# A minibinder for a transcription factor, substitution by substitution

The target is a transcription factor from *Candidatus* Methanomassiliicoccus intestinalis, or possibly one domain of it.

Target sequence: MIKYKVAQLCQQDALSIIPIEKIAVDMEKTTEHLIKNGFLTENQTVMVTASKDKVIVSIYKNGRILVSGTTSKEAAEKIGREIYEIQEQKDACTSK

Starting minibinder: SNDSEEIDAEEFLEVLEKLAKKGSEGGEPPKEAAYDFGKELLKVFDDLTPAEFAATLWNKHRFAGYKKSAIVETAIEIYKKLKEEQ

Computed backbone of the complex, before any changes:
């Protein structure tokens, strides 16, 4: 399970999610997952950007995530776990 | 490769002025707000490339009517200023 820290950017409507250990994000699989979950998603190669409602999520290759448009730590953690779970499935051989 | 599009820095400044009037809660124009956001962003993500930083600011601000290239140019200007201050 990927371990991470979440903190609000000072005086900003945004939270950072930082993995304790460096990870590599699968940009294509992450893009596919977010599209299926109703996010307006763009794979910009160096990062994936997704938006839904008022929330904007930026996912970087090294596993860092920025969640903008909210100050809810719980909402940011839910998004972060969802994205990190995708990466954990990549690390294992997946079946149907 | 860089996204170079027809984007006008004055249009970006116009949005900054509008956000300053709306941002009485924050009190900052969008250019100063973008600088403040970028400053906090680099505190937590201190190794962002210029491309990553610019894309993040573009996504954050969601500028209707702005061209991507001018937003990127402004973001790179902010990035350079912040890196000089480090």
């Amino acid at each position: 399970m990927i371990k991470y820290k979440v903190a609000q950017l000072c005086q900003q409507d945004a939270l950072s999610i930082i993995p304790i250990e460096k990870i590599a994000v699968d940009m294509e699989k992450t893009t596919e997952h977010l599209i299926k979950n109703g996010f307006l998603t763009e794979n910009q190669t160096v990062m994936v950007t997704a938006s839904k409602d008022k929330v904007i999520v930026s996912i970087y290759k090294n596993g860092r995530i920025l969640v903008s448009g909210t100050t809810s730590k719980e909402a940011a953690e839910k998004i972060g776990r969802e994205i990190y779970e995708i990466q954990e499935q990549k690390d294992a051989c997946t079946s149907k | 490769s860089n996204d170079s599009e027809e984007i006008d820095a004055e249009e970006f400044l116009e949005v900054l002025e509008k956000l300053a009037k709306k941002g009485s809660e924050g009190g900052e124009p969008p250019k100063e707000a973008a600088y403040d956001f970028g400053k906090e962003l680099l505190k937590v993500f201190d190794d962002l490339t210029p491309a990553e930083f610019a894309a993040t600011l573009w996504n954050k601000h969601r500028f209707a009517g702005y061209k991507k290239s001018a937003i990127v140019e402004t973001a790179i200007e902010i990035y350079k200023k912040l890196k000089e201050e480090q």

All structures and binding effects here come from computational prediction, so they are presumably sensible estimates, but none has been measured.

## Helix 2 and the loop after helix 3

The first candidate carries E40F. The binder's Glu40, in helix 2, lies against a target loop at Leu9, Cys10 and Gln12. The substitution is predicted to diminish binding sharply, so the starting design remains the incumbent, the best so far. No reliable complex emerges to show new contacts, but a rigid aromatic ring may be too bulky beside this loop.

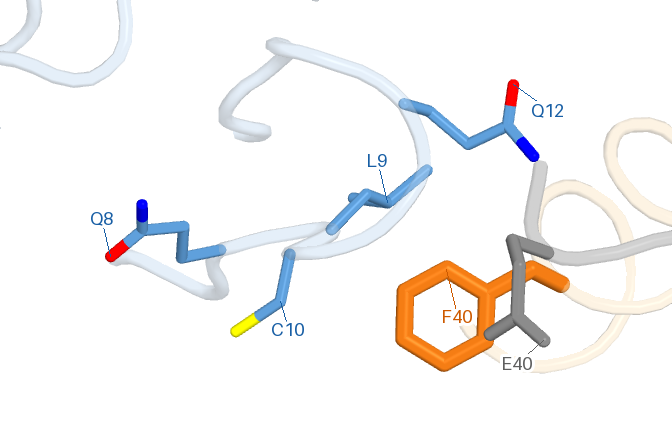
E40F beside target Leu9, Cys10 and Gln12, with the old side chain gray, the new one orange and target residues blue. Throughout, dashed lines are the polar contacts of just the one model drawn; a bond that most other predictions lack is treated as absent in the text.

Next comes E11Y/W58M/K60Q/R62K. Binder Glu11 in helix 1 and Arg62 in the loop after helix 3 have no lasting contact, while Trp58 and Lys60 only graze target Gln44 and Ile56, respectively. The set is predicted to boost binding, and all four substitutions carry forward. Gln60 now hydrogen-bonds to target Ser68, and Lys62 to target Gln12. Binder Phe12 also reaches target Val46, and His61 settles against target Lys54 and Ile56. A better-seated loop could explain the gain, though this candidate isolates no single substitution.

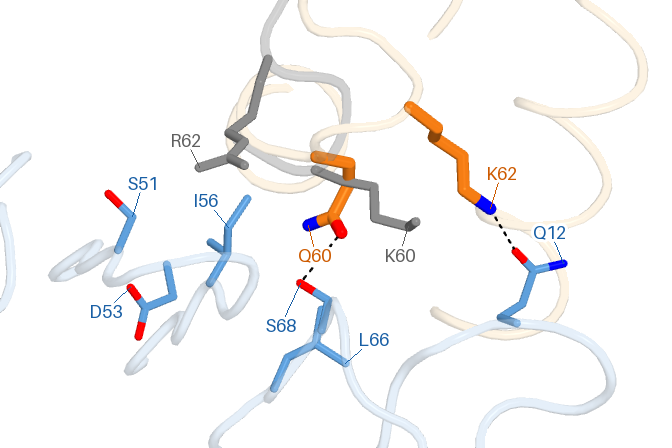
K60Q and R62K with target Gln12, Ile56 and Ser68.

In A9V/L41P/V44L/K62L, only Ala9 lacks a steady partner beforehand. Leu41 rests on target Leu66, Val44 meets target Leu9 and Ser16, and Lys62 bonds to target Gln12. Predicted binding is greatly diminished, and the binder has no dependable placement. Proline is a plausible cause, since it lacks the backbone hydrogen-bond donor that would support helix 2, but the other changes may contribute.

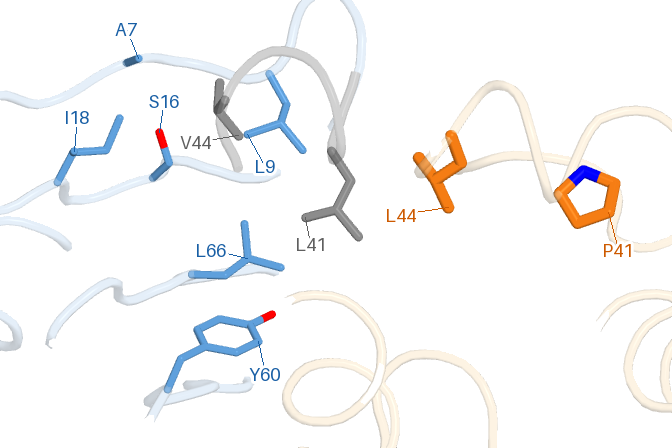
V44L and L41P, overlaid on the incumbent's pose, near target Leu9, Ser16 and Leu66.

## Contacts across the target's strands

F45K/T56I/H61L/K68A includes binder Phe45, a loop residue spread over target Ser16, Ile18, Tyr60, Arg64, Ile65 and Leu66. Thr56 hydrogen-bonds to target Tyr60, His61 bonds to the backbone of target Lys54 and touches Ile56, and Lys68 has no regular partner. The combination is predicted to diminish binding severely, leaving no trustworthy complex. Placing a charge on a largely nonpolar patch is probably costly, as is removing hydrogen-bonding groups, and the effects cannot be separated here.

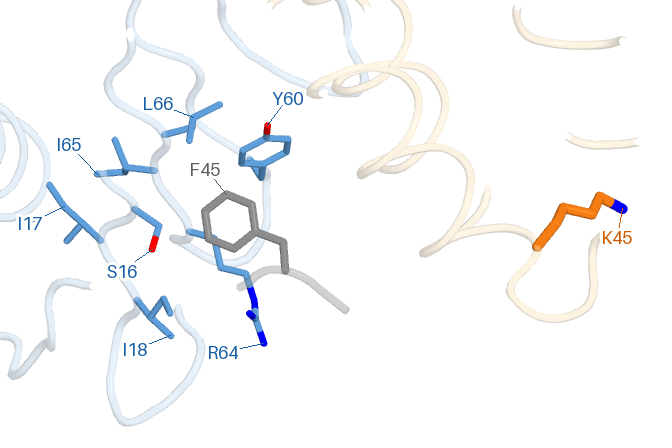
F45K, overlaid on the incumbent's pose, among target Ile18, Tyr60, Arg64 and Leu66.

F37Y/E40M/L41F/Q60M mainly alters helix 2. Phe37 and Glu40 both meet target Leu9 and Gln12, Leu41 contacts target Leu66, and Gln60 bonds to target Ser68. Modelled binding is much diminished, with no credible arrangement of the two chains. Methionine cannot reproduce the glutamine amide's hydrogen bond, and the larger side chains at 37 and 41 may crowd the helix face.

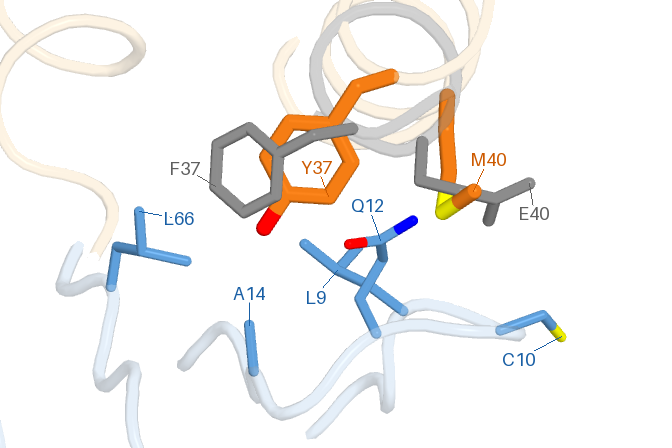
E40M and F37Y facing target Leu9, Cys10 and Gln12.

D8E/L41F/N59S/Q60S revisits Leu41 and Gln60, the partners of target Leu66 and Ser68. It also changes Asn59 in helix 3, which hydrogen-bonds to target Gln44 and Thr49, and Asp8, which has no stable contact. This candidate is predicted to diminish binding heavily. Phe41 does fit against target Leu9 and Leu66, but Ser59 only brushes the target and Ser60 loses contact. Binder Glu40 trades target Cys10 for bonds to Gln11 and Gln12, while Val44 leaves target Leu9. Serine is probably too short to replace either amide, although Phe41 may share responsibility.

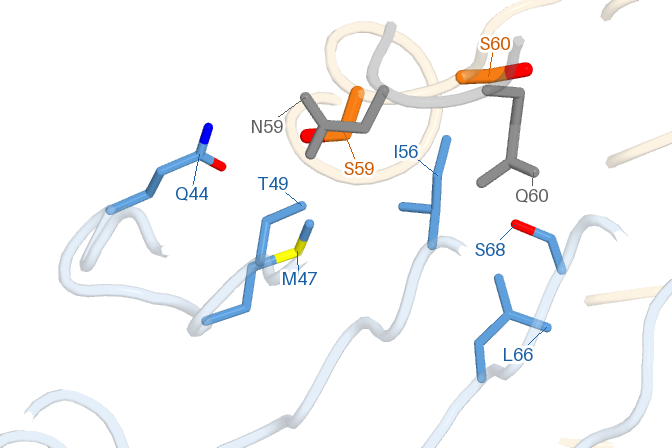
N59S and Q60S opposite target Gln44, Thr49 and Ser68.

With A9N/F12V/F45A/D47T, binder Phe12 gives up the ring that touches target Gln44 and Val46, and Phe45 the ring covering the patch around target Ile18. Asp47 forms salt bridges with target Lys22 and Arg64 beforehand, whereas Ala9 has no steady contact. The prediction is a steep drop in binding, without a reliable complex. Losing aromatic surface and charge pairing together likely leaves too little to hold this region in place.

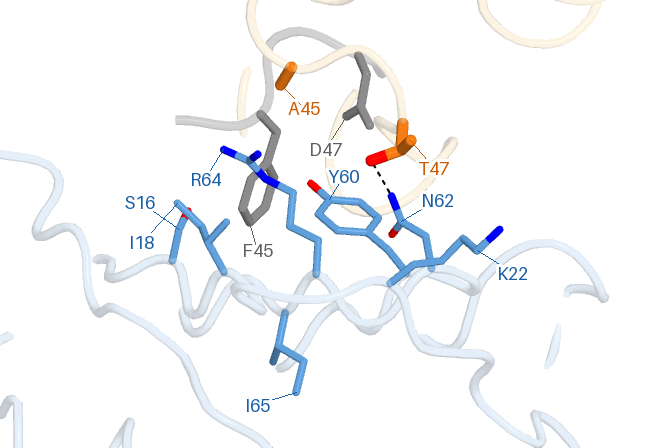
F45A and D47T with target Ile18, Lys22, Tyr60 and Arg64.

## The faces of helices 2 and 3

A55L enlarges a helix 3 residue whose methyl group only skims target Gln44 and Met47. It is predicted to boost binding and joins the incumbent. Leu55 presses against both target residues, although binder Phe12 loses its contact with target Val46. The leucine apparently fills space that alanine leaves open, and methionine's flexible, nonpolar side chain is a natural partner for it.

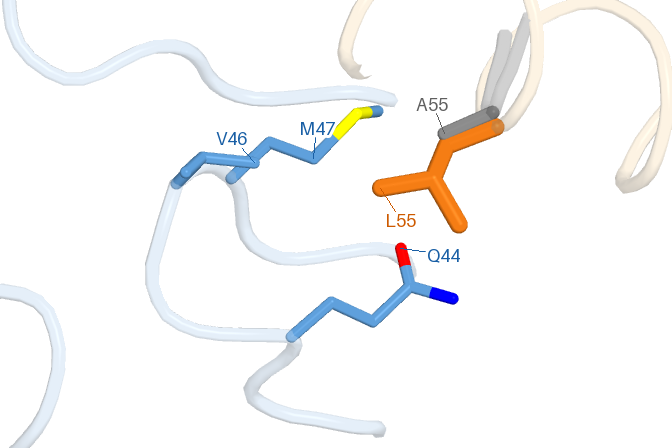
A55L beside target Gln44, Val46 and Met47.

E40S shortens the helix 2 glutamate lying along target Leu9, Cys10 and Gln12. Predicted binding is essentially unchanged, and the incumbent keeps Glu40. Ser40 touches only target Leu9, which binder Leu41 now also reaches, and His61 loses its bond to the backbone of target Lys54. Taken with E40F, this suggests that the position can do without its charge but has trouble housing a large ring.

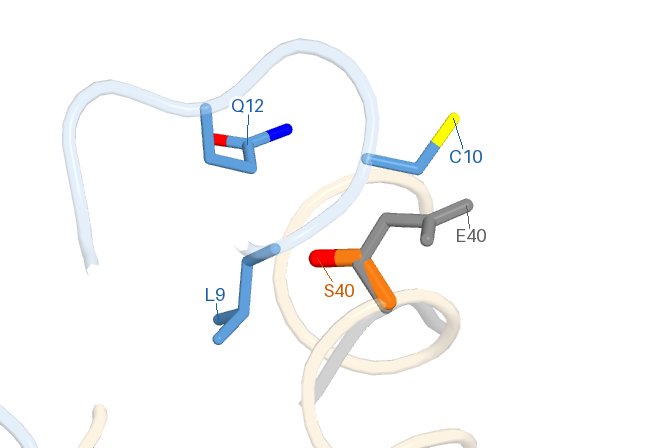
E40S next to target Leu9, Cys10 and Gln12.

E52R reverses the charge of Glu52, which sits in helix 3 against target Val46 and Tyr60. The reversal is predicted to diminish binding greatly. Arg52 retains only the Tyr60 contact, and binder Phe45 comes away from target Ile18, Ile65 and Leu66. Either arginine's length or its charge may be unsettling the neighboring patch, which shows why contacts beyond the substituted residue deserve a look.

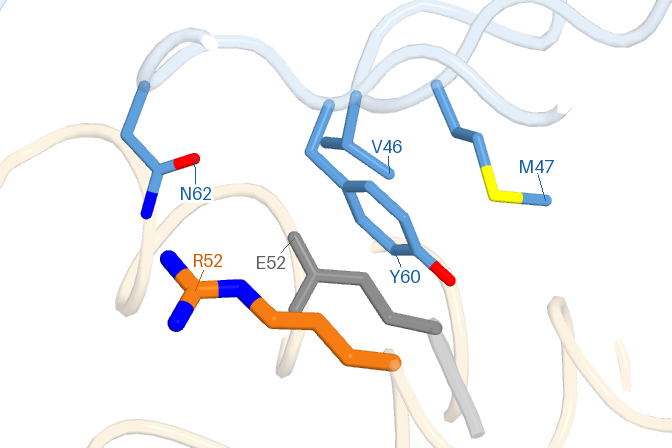
E52R near target Val46, Met47 and Tyr60.

## The binder's loops and the helix between them

Y11E/A34V/F45M/H61P changes Tyr11 and Ala34, helix residues without steady contacts, along with two loop residues. Phe45 covers the patch around target Ile18 and Tyr60, and His61 engages target Lys54 and Ile56. Binding is predicted to be far weaker. The binder shifts, with Met45 reaching only target Ser16 and Pro61 only target Ile56, and helix 3 loses contacts with target Val46 and Gln44. Methionine may be a poor stand-in for a broad, flat ring, and proline may distort the other loop.

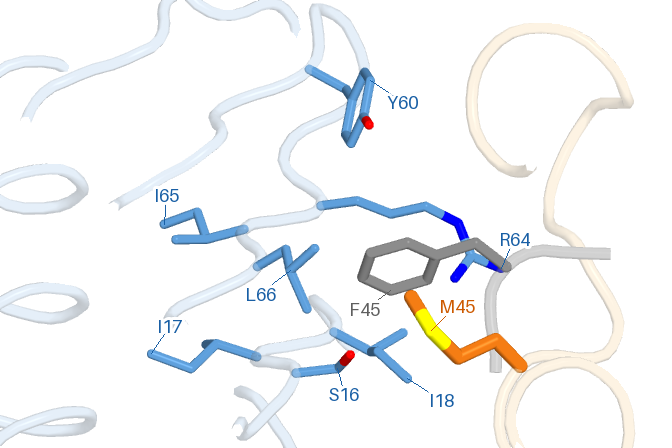
F45M among target Ser16, Ile18, Tyr60 and Leu66.

K62A removes the loop lysine that hydrogen-bonds to target Gln12. It leaves modelled binding about where it was, and Lys62 stays. Ala62 makes no lasting contact, so the bond seems to be worth little, perhaps because water serves an exposed lysine equally well. By inference, the gain from E11Y/W58M/K60Q/R62K owes little to this bond.

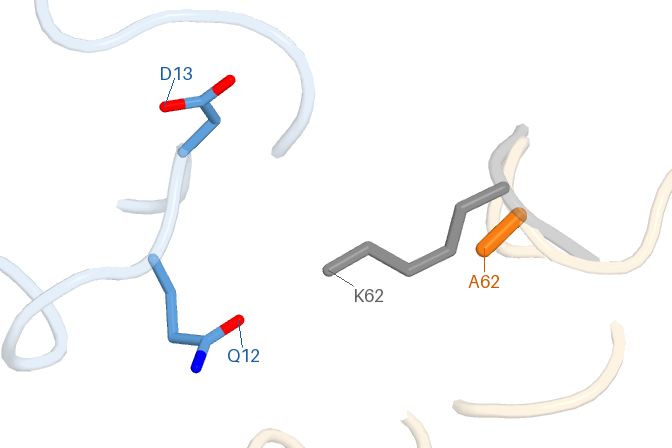
K62A alongside target Gln12 and Asp13.

In the same loop, Q60L replaces the glutamine bonded to target Ser68 with a nonpolar side chain of similar size. The swap is predicted to diminish binding strongly. Leu60 scarcely reaches Ser68, the binder moves, and His61 loses its hold on target Lys54 and Ile56. The glutamine's bond probably positions the loop, a reading consistent with the candidates carrying methionine or serine here. Two nearby hydrogen bonds can thus differ widely in apparent value.

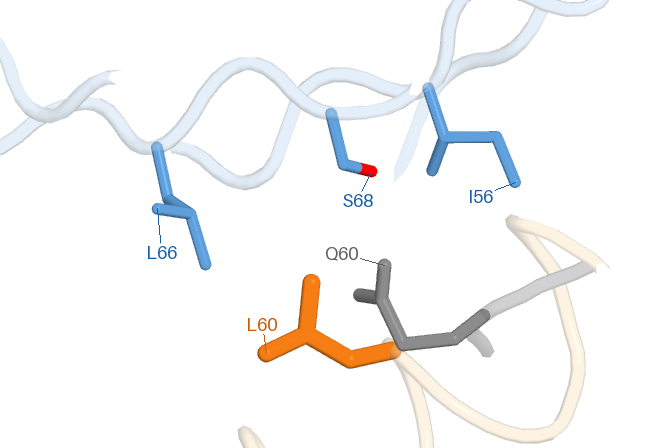
Q60L with target Ile56, Leu66 and Ser68.

E52F puts an aromatic ring where Glu52 meets target Val46 and Tyr60. Computed binding falls a long way, and no convincing complex remains to explain why. Since phenylalanine and arginine are both larger than glutamate and both lack its negative charge, either size or charge could matter. Nonpolar neighbors alone do not ensure that a nonpolar substitution will fit.

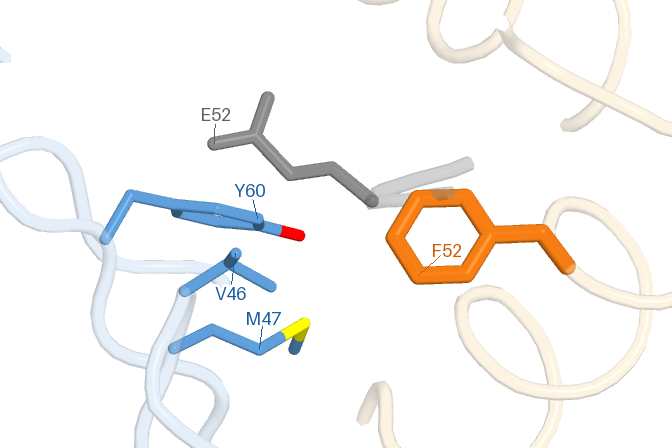
E52F, overlaid on the incumbent's pose, beside target Val46, Met47 and Tyr60.

F45N changes only the ring that spans the target's strands at Ser16, Ile18, Tyr60 and Arg64 through Leu66. On its own, it is predicted to diminish binding drastically. Asn45 finds no stable partner, and the binder adopts a different pose. A small polar amide presumably cannot cover this surface. The result isolates Phe45 as a likely anchor, which the combined substitutions could only suggest.

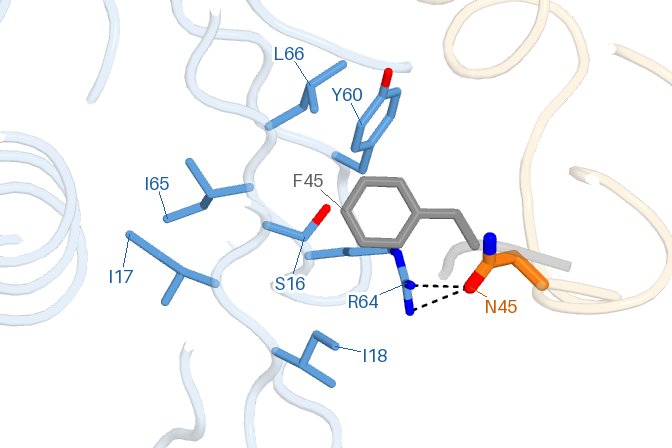
F45N with target Ser16, Ile18, Tyr60 and Arg64.

E40R/V44S/F45L/L48H runs from helix 2 into the following loop. Glu40 and Val44 share target Leu9, while Phe45 and Leu48 share target Tyr60. A large loss of binding is predicted, and the binder's placement becomes uncertain. Leucine keeps position 45 nonpolar, but its smaller surface, the more polar residues at 44 and 48, and a long arginine at 40 could each play a part.

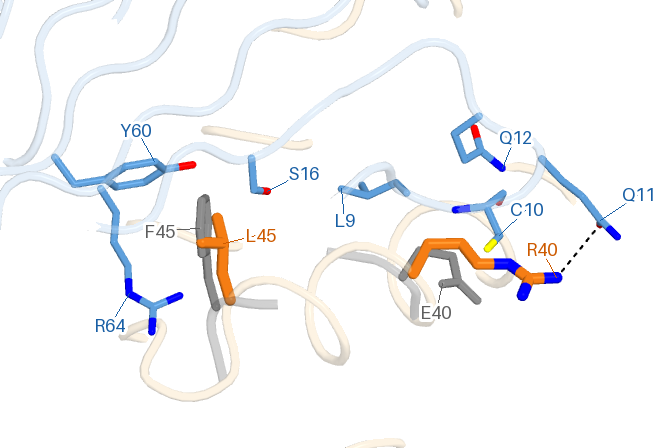
F45L and E40R near target Leu9, Gln12, Ser16 and Tyr60.

L55F further enlarges the helix 3 side chain resting on target Gln44 and Met47. Phenylalanine is predicted to boost binding, and this candidate becomes the incumbent. Phe55 keeps both contacts and adds target Val46. Elsewhere, binder Leu41 gains target Leu9, and His61 gives up its bond to the backbone of target Lys54. The progression from alanine through leucine to phenylalanine suggests that this target loop rewards broader nonpolar coverage.

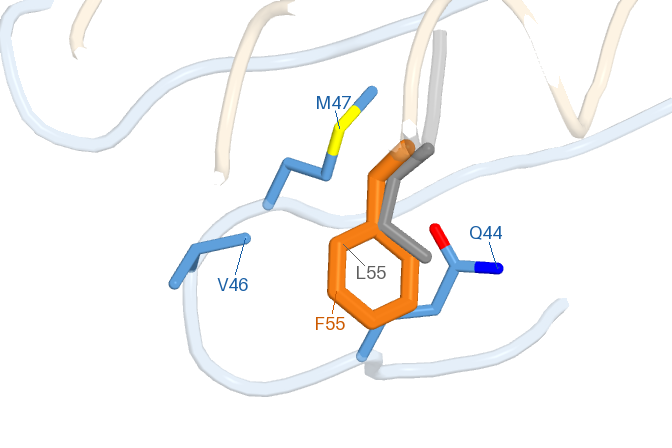
L55F against target Gln44, Val46 and Met47.

## The whole interface

The best design carries E11Y/A55F/W58M/K60Q/R62K. Together these substitutions are predicted to boost binding greatly over the start, and the interface is modelled with confidence.

Final minibinder: SNDSEEIDAEYFLEVLEKLAKKGSEGGEPPKEAAYDFGKELLKVFDDLTPAEFAFTLMNQHKFAGYKKSAIVETAIEIYKKLKEEQ

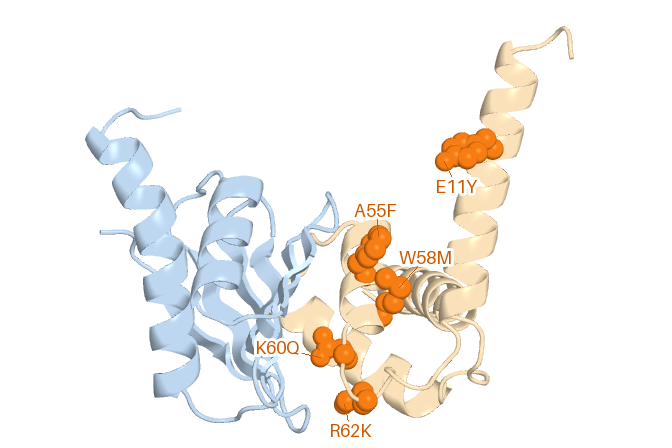
The final complex, with the target pale blue, the binder pale orange and side chains that differ from the start as orange spheres.

The predictions favor two aromatic anchors on the binder: Phe45 across the target's strands around Ile18, Tyr60 and Leu66, and Phe55 against target Gln44, Val46 and Met47. They also favor glutamate at binder position 52, beside target Tyr60, and glutamine at binder position 60, where it can hydrogen-bond to target Ser68. Single substitutions support each of these choices.

Other preferences are less certain because they were tested only in combination. The favored design keeps nonpolar Phe37, Leu41 and Val44 toward target Leu9 and Gln12, and Leu48 on target Tyr60. Its Asp47 pairs with target Arg64, its Thr56 bonds to target Tyr60, its Asn59 bonds to target Gln44 and Thr49, and its His61 lies on target Ile56.

Binder positions 40 and 62 appear to tolerate small side chains. The predictions argue against a bulky ring at 40, arginine or phenylalanine at 52, a nonpolar replacement at 60 and loss of the ring at 45, and more tentatively against proline at 41 or 61. Among the single substitutions, added nonpolar bulk is favored only at 55, where the starting side chain falls just short of the target.